Interviewer: The target is a bacterial RadC-like JAB domain-containing protein, or possibly one domain of it. Its sequence is: MPSLLGWRNDKIVRLDKFHPNLLNEATRIMNQSWETLVVFAPNFEIWNTKEGTKDEIHLSVKERHQLRDQYILHNHPIPGPFSPKDISICVTYGIARAYLIEPNGMLSVMERPTKGWPQQLMFLSEELLTDLYMLAMSGDLEGYDLQLERIAYEFKIEYWKVKIQ

The binder is a nanobody, numbered sequentially rather than by an antibody scheme, and it starts as: QVQLQESGGGSVQAGGSLRLSCVASGSISGVFVMDWYRQAPGKQRELVAGISRKGKTYYGDFVKGRFTISRDNAKNTVYLQMDSLKPEDTAVYYCAAVKVIPYLSIDTYWGHGTQVTVSS

Computed backbone of the complex, before any changes:
């Protein structure tokens, strides 16, 4: 199997179509036991990198505002898809594209819609939040991800995954 | 600020039962799940059970049907009924309140804990 193949929504995807800075950074951080945030301009020039703890990254108010229209990449040392907080950060600060890399090599992507992020994402129902929380606490990450896919479908958010190995 | 007060801990012989209670007060709007955790000396804090506002429950693997979580929403109280206790259940038991705050962030508030000691 060529080393440049991945998977996206049950399809093999050629990895050589991804910018090398993205793939190199995702590979660099995917197995770290702490969180790292990499900030890209839309041309994938890296202009900021922040190291965090095992479960969070702190940004100043100024740093958060600089995320508008940028691309971000971070890792989850404990496997798991985007959290509700990850989504909220995208909406609040107008991030254009968010990448998440997990230790299994799964790269998840959320892209800002052309009409902008739907504000309804800031007000997910208590039942949905409860369902996501309990799926995460029980370790049912497949069920959790199905809920994210349903959210993305409902709000017309481009959400896709590829395994980059 | 969420304040949590646990009660009901104590000493019991193996095979016995205890019922823990946790009363939540303060800024409890937004608390959507209440959990029980436990921590034995030298060990990591581990999930025992959790319950949603609407009564949906989940349990840690070690429970194996011996513990039951329940809640009384009118009293803002969560209970942990512990039956068939084993010496391995000896730990400090902590109530935790899981609260959604602005920007879909999750805060967890912890009680001070109540000691459970199970002697052989």
């Amino acid at each position: 199997m060529p080393s440049l193949l991945g998977w996206r929504n049950d399809k093999i995807v050629r990895l050589d179509k991804f910018h090398p800075n993205l793939l190199n950074e995702a590979t660099r951080i995917m197995n770290q036991s702490w969180e790292t945030l990499v900030v890209f301009a839309p041309n994938f020039e890296i202009w900021n990198t922040k190291e965090g703890t095992k479960d969070e990254i702190h940004l100043s108010v100024k740093e958060r505002h600089q995320l508008r229209d940028q691309y971000i990449l971070h890792n989850h040392p404990i496997p798991g898809p985007f959290s509700p907080k990850d989504i909220s950060i995208c909406v609040t600060y107008g991030i254009a594209r968010a990448y998440l890399i997990e230790p299994n090599g799964m790269l998840s992507v959320m892209e800002r819609p052309t009409k902008g992020w739907p504000q309804q994402l800031m007000f997910l129902s208590e039942e949905l939040l409860t369902d996501l929380y309990m799926l995460a606490m029980s370790g049912d990450l497949e069920g959790y991800d199905l809920q994210l896919e349903r959210i993305a479908y409902e709000f017309k958010i481009e959400y896709w995954k590829v395994k980059i190995q | 600020q969420v304040q949590l007060q646990e009660s009901g801990g104590g000493s019991v012989q193996a095979g016995g039962s205890l019922r823990l209670s946790c009363v939540a007060s303060g800024s409890i709007s937004g608390v959507f799940v209440m959990d029980w955790y436990r921590q034995a000396p030298g060990k990591q804090r581990e999930l025992v059970a959790g319950i949603s506002r609407k009564g949906k429950t989940y349990y840690g693997d070690f429970v194996k049907g011996r513990f039951t979580i329940s809640r009384d929403n009118a009293k803002n109280t969560v209970y942990l009924q512990m039956d068939s206790l084993k010496p391995e259940d000896t730990a400090v038991y902590y109530c935790a309140a899981v609260k959604v705050i602005p920007y879909l962030s999750i805060d967890t508030y912890w009680g001070h804990g109540t000691q459970v000691t199970v002697s052989s």

Where does it sit on the target?

Designer: On a largely helical surface with a short loop alongside. The structures are computed, and every verdict on binding is a prediction from the modeled interface rather than a measurement. Each variant is compared with the parent sequence, meaning the best design so far.

Interviewer: What does F32Y do in CDR1?

Designer: It is predicted to bind far worse. The binder's Phe32 lies against the target's Glu126, Leu129, Thr130 and Tyr133. Tyrosine loses the Tyr133 contact, and the binder's Tyr103 leaves the target's Thr92. The added hydroxyl may be hard to accommodate without shifting the ring.

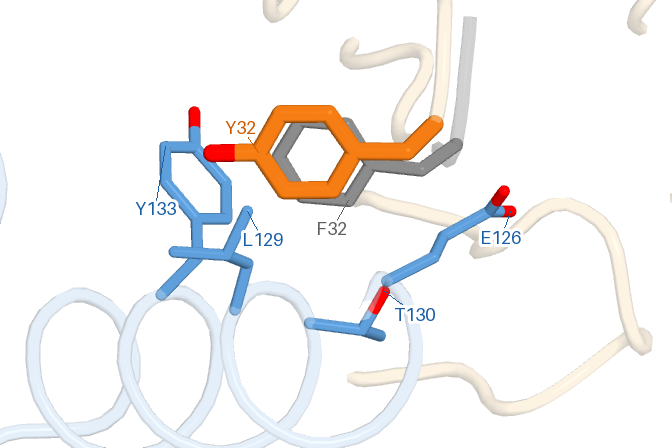
F32Y is shown with target Glu126, Leu129, Thr130 and Tyr133, the old side chain in gray, the new in orange and the target's residues in blue. In every panel, a dashed line is a polar contact in that particular model; the text goes by what most predictions agree on, which may be fewer bonds.

Interviewer: And S52Q with K56E, in CDR2?

Designer: That pair comes out far behind in the prediction. Binder position 52 only grazes the target as either residue. Lys56, however, forms a salt bridge with the target's Asp131 and rests on Met134, and glutamate does neither. The binder's Val33 and Leu47 also lose their packing. Reversing a charge that faces an aspartate is a plausible cause, though the two swaps aren't separated.

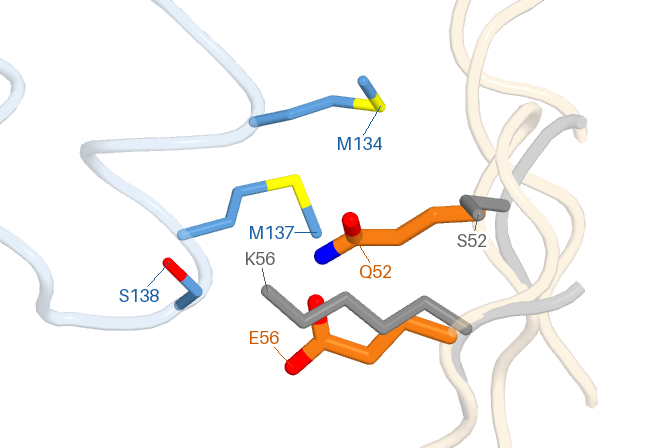
S52Q and K56E are shown with target Met134, Met137 and Ser138, the old binder laid onto the new pose.

Interviewer: What about V100T with L104G, in CDR3?

Designer: This variant is predicted to bind worse. The binder's Leu104 fits among the target's Pro84, Ser88, Met122, Leu124 and Leu129, whereas glycine offers only a backbone hydrogen bond to Ser88. Threonine at 100 also loosens valine's contact with the target's Leu129. Lost hydrophobic packing at either position could be responsible.

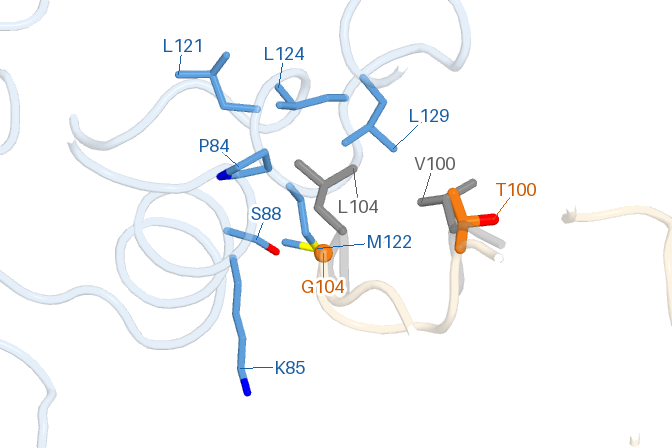
L104G and V100T appear with target residues including Pro84, Ser88, Met122, Leu124 and Leu129.

Interviewer: How does L104D fare?

Designer: It comes out ahead in the prediction and joins the parent sequence. Aspartate gives up much of leucine's packing, but it lies against the target's Pro84 and Phe123 and hydrogen bonds to the backbone of Leu124. Next door, the binder's Tyr103 trades the target's Ser88 and Met122 for Ile89 and Tyr93, with a hydrogen bond to the latter. A short carboxylate suits an exposed loop backbone, so the gain may come from that bond, the resettled tyrosine, or both.

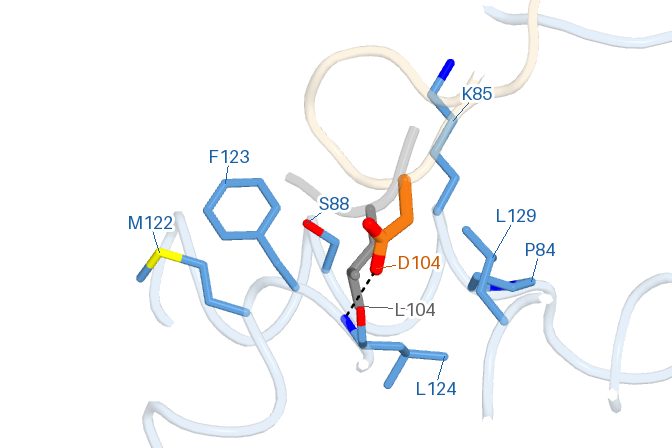
L104D appears with target residues including Pro84, Met122, Phe123 and Leu124.

Interviewer: Back in CDR2, what does S52T do?

Designer: It is predicted to bind far worse. The binder's Ser52 just brushes the target's Thr130 and Met134, and with threonine no reliable pose emerges. There may be little room for an extra methyl group, but the contacts can't confirm that.

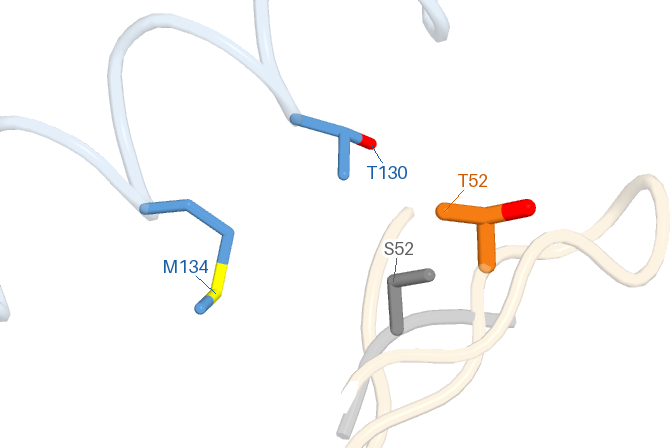
S52T is drawn beside target Thr130 and Met134.

Interviewer: And Y103F together with S105L?

Designer: The prediction puts them far behind. Phenylalanine keeps the ring's contacts with the target's Ile89, Thr92 and Tyr93 but lacks the hydrogen bond. Leucine presses against the target's Lys85, which serine only skimmed, and the binder's Ile106 loses a contact with the target's Tyr133. This variant alone can't tell us which swap is costly.

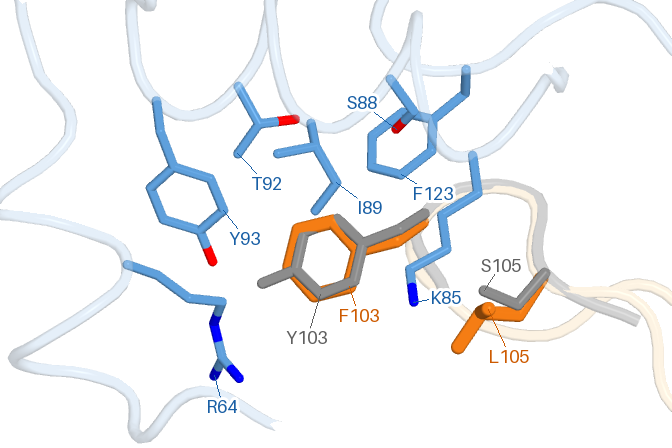
Y103F and S105L are shown with target residues including Lys85, Ile89, Thr92 and Tyr93.

Interviewer: What happens with S52N?

Designer: It is predicted to bind far worse. As with threonine, serine's light touch gives way to an uncertain pose. Both replacements are polar and larger than serine, which suggests a size limit at binder position 52.

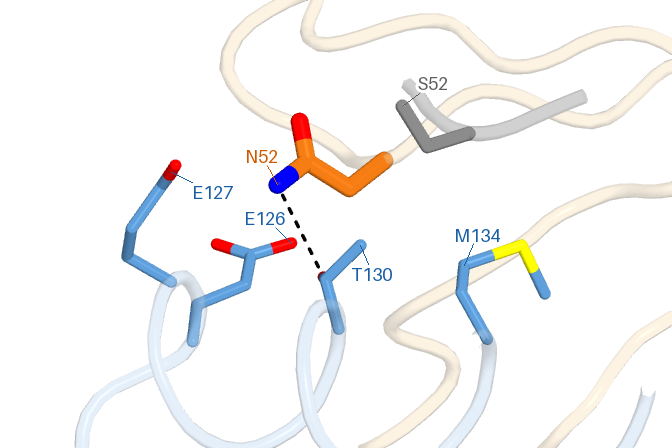
S52N is drawn with target Glu126, Glu127, Thr130 and Met134.

Interviewer: How about T57I, also in CDR2?

Designer: It comes out about level in the prediction and isn't carried forward. Neither side chain makes a lasting contact with the target. The binder's Ile106 comes off the target's Tyr133 here too, so that loss alone seems to matter little.

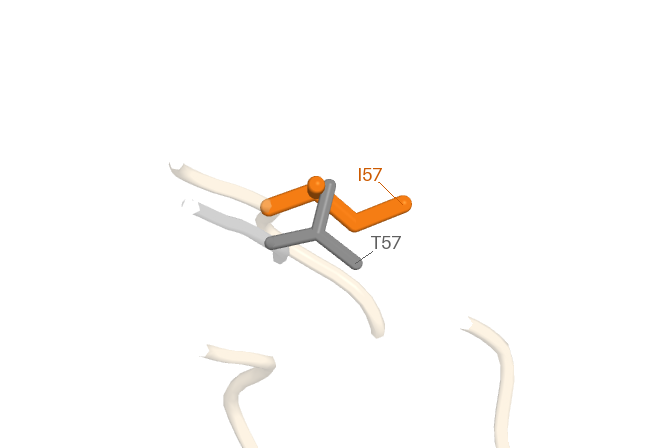
T57I is shown with no target residue near enough to draw.

Interviewer: What does D104G do?

Designer: This one is predicted to bind worse. Glycine makes a backbone hydrogen bond to the target's Ser88, but aspartate's bond to Leu124 and its packing against Pro84 and Phe123 are gone. The side chain's hold on the target loop appears to be worth more.

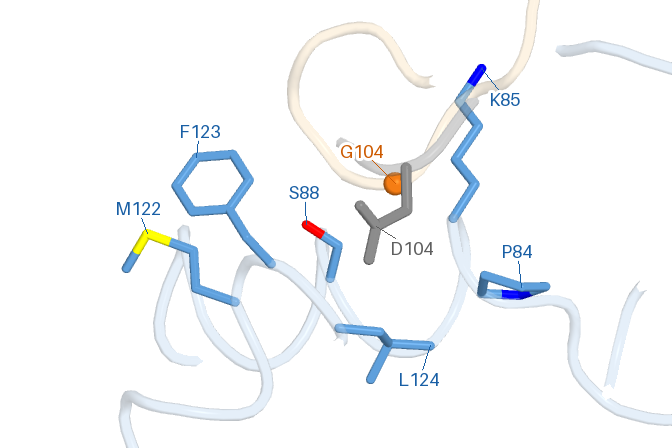
D104G appears with target residues including Pro84, Ser88, Phe123 and Leu124.

Interviewer: And D104F with S105R?

Designer: They come out far behind in the prediction. Phenylalanine reaches the target's Leu121, Met122, Leu124 and Leu129, but its ring can't replace the hydrogen bond. Arginine brings a positive charge near the target's Arg64, and the binder's Tyr103 leaves the target's Ile89 and Tyr93. Charge repulsion, the missing bond and the displaced tyrosine could each contribute.

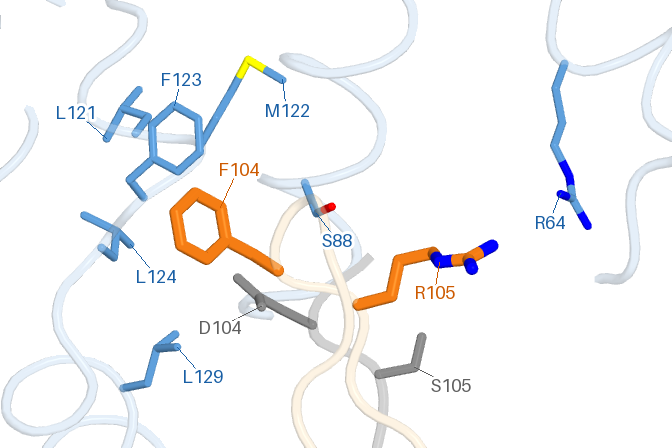
D104F and S105R are shown with target residues including Arg64, Leu121, Met122, Leu124 and Leu129.

Interviewer: What about Y58I in CDR2, combined with D104G?

Designer: The combination is predicted to bind worse. The binder's Tyr58 spans the target's Met134 and Met137, while isoleucine reaches only Met134, and glycine at 104 hardly meets the target. D104G alone has a similar outcome, so isoleucine's own effect is unclear.

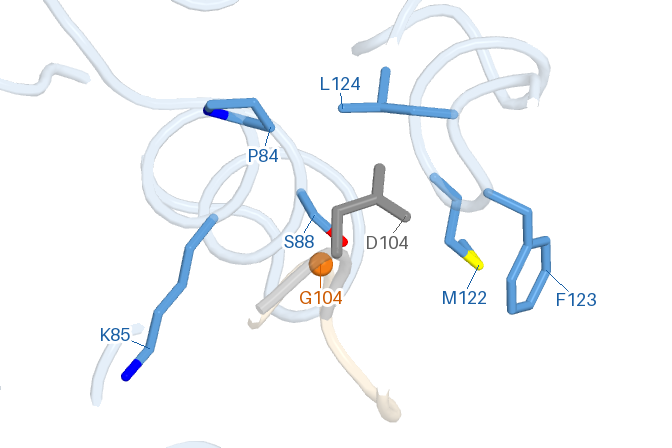
D104G is drawn with target residues including Pro84, Lys85 and Ser88.

Interviewer: And V100P with D104G?

Designer: That variant falls far behind in the prediction. Proline keeps valine's contact with the target's Leu129, and glycine's backbone bonds to the target's Lys85 and Ser88 in place of the bond to Leu124. The binder's Tyr103 loses the target's Ile89. Because the drop exceeds that of D104G alone, proline probably adds a cost, perhaps by constraining the CDR3 backbone.

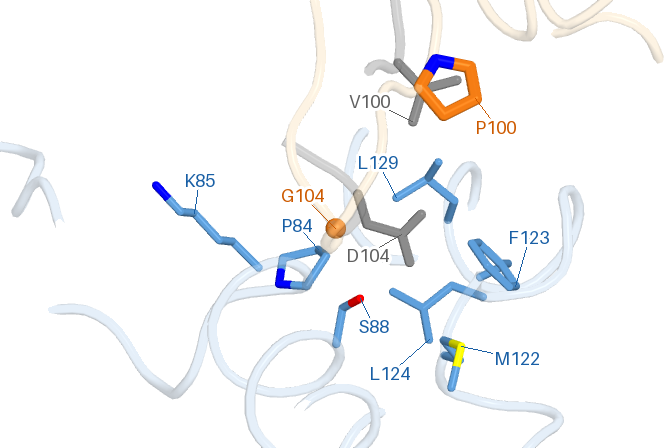
D104G and V100P appear with target residues including Lys85, Ser88, Leu124 and Leu129.

Interviewer: How does D104V compare?

Designer: It is predicted to bind far worse. Valine only skims the target's Pro84, Phe123, Leu124 and nearby residues, with no hydrogen bond, and the binder's Tyr103 stops packing against the target's Ile89 and Tyr93. A side chain that branches so near the backbone may unsettle its neighbor.

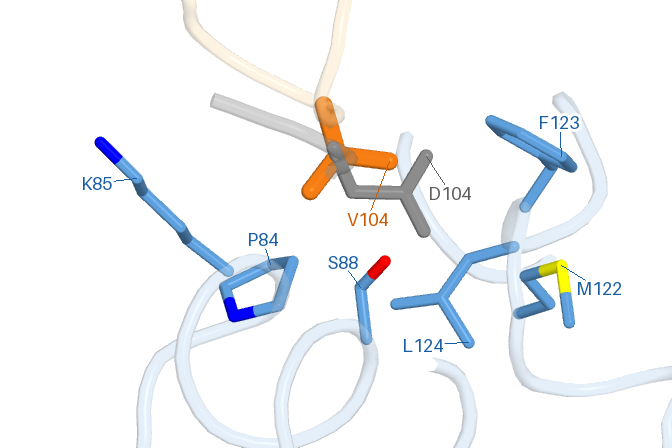
D104V is shown with target residues including Pro84, Phe123 and Leu124.

Interviewer: What about Y103F by itself?

Designer: It is predicted to bind better, so the parent sequence now carries L104D and Y103F. The ring still rests on the target's Ile89, Thr92 and Tyr93, and only the hydrogen bond to Tyr93 goes. That bond may not repay the cost of stripping water from the hydroxyl. This also points to S105L as the liability in the earlier pairing.

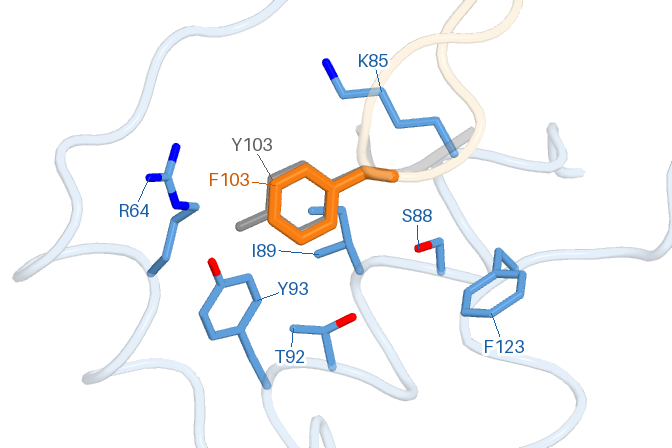
Y103F is drawn with target residues including Ile89, Thr92 and Tyr93.

Interviewer: What do Y58N and V100R do together?

Designer: They come out ahead in the prediction, and both enter the parent sequence. Asparagine gives up the target's Met137, stays against Met134, and hydrogen bonds to the Met134 backbone and to Ser138. Arginine keeps the target's Leu129 and bonds to the backbone of Leu124, as suits a long carbon stem with a polar tip. The binder's Val33 also picks up the target's Met134. Adding hydrogen bonds while retaining packing may explain the gain, but neither swap can be credited alone.

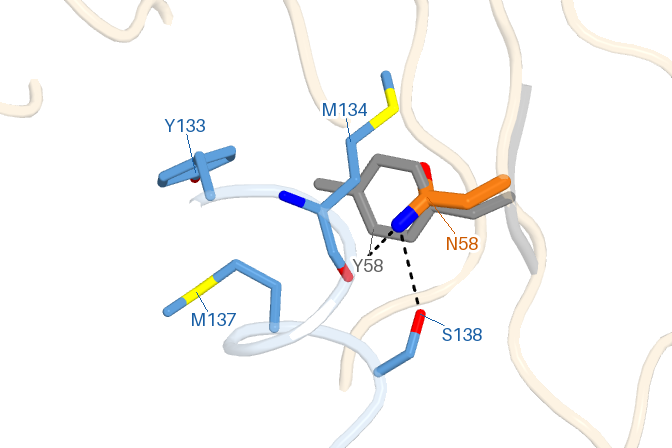
Y58N appears with target Tyr133, Met134, Met137 and Ser138.

Interviewer: And F32T with D104E?

Designer: The pair is predicted to bind far worse. Of the target residues under Phe32, threonine retains only Glu126. Glutamate has aspartate's charge but is a carbon longer, and it loses the target loop, merely brushing Lys85. The binder's Leu47, Lys56 and Asn58 lose contacts too, suggesting a wider shift that either swap could cause.

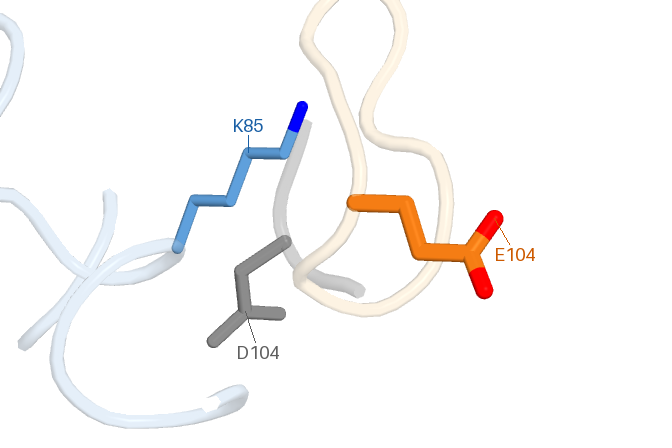
D104E is shown with target Lys85, the old binder laid onto the new pose.

Interviewer: What does D104V do in this parent sequence?

Designer: It lands far behind in the prediction. Here valine does pack against the target's Pro84, Met122 and Leu124, but without aspartate's hydrogen bond. The binder's Phe103 moves from the target's Ile89 and Thr92 to Met122 and Phe123, and the binder's Phe32 loses the target's Tyr133. Once more, valine seems to disturb the adjacent ring.

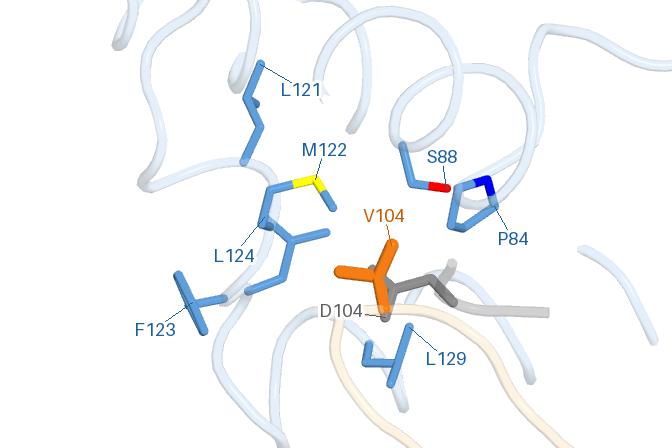
D104V is drawn with target residues including Pro84, Met122, Phe123 and Leu124.

Interviewer: Which design is best overall?

Designer: The one carrying Y58N, V100R, Y103F and L104D, which is predicted to bind far better than the start, with a confidently modeled interface. Its sequence is: QVQLQESGGGSVQAGGSLRLSCVASGSISGVFVMDWYRQAPGKQRELVAGISRKGKTNYGDFVKGRFTISRDNAKNTVYLQMDSLKPEDTAVYYCAAVKRIPFDSIDTYWGHGTQVTVSS

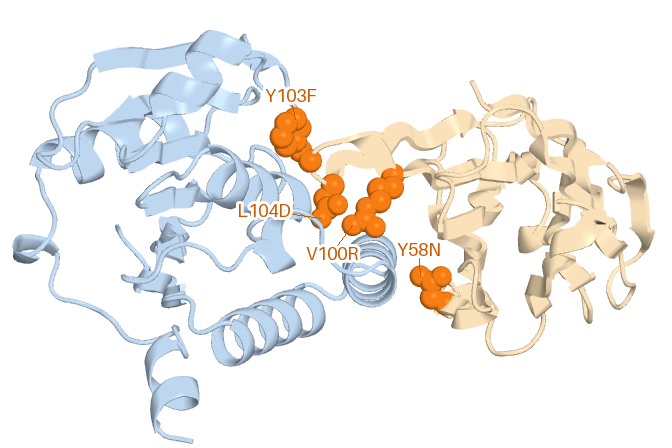
The whole final complex shows the target in pale blue, the binder in pale orange and the side chains that differ from the start as orange spheres.

Interviewer: So what does this target want from a binder?

Designer: The predictions favor phenylalanine at binder positions 32 and 103, one against the target helix bearing Leu129 and Tyr133, the other against Ile89, Thr92 and Tyr93. Tyrosine fares worse at both. At 104 they favor aspartate bonded to the target's Leu124 backbone, over leucine, glycine or valine. The binder's Asn58 and Arg100 are favored as a pair, each combining packing with hydrogen bonding.

The modeled interface also rests on salt bridges from the binder's Arg53 and Lys56 to the target's Glu126 and Asp131. The binder's Val33, Asp35, Val98 and Ile106 surround the target's Tyr133, and its framework Leu47 meets the target's Met137, though none of these supporting positions is varied on its own.

The predictions argue against enlarging the binder's Ser52. Less directly, since the evidence comes from paired swaps, they also discourage a small residue at 32, a negative charge at 56, proline at 100, and leucine or arginine at 105.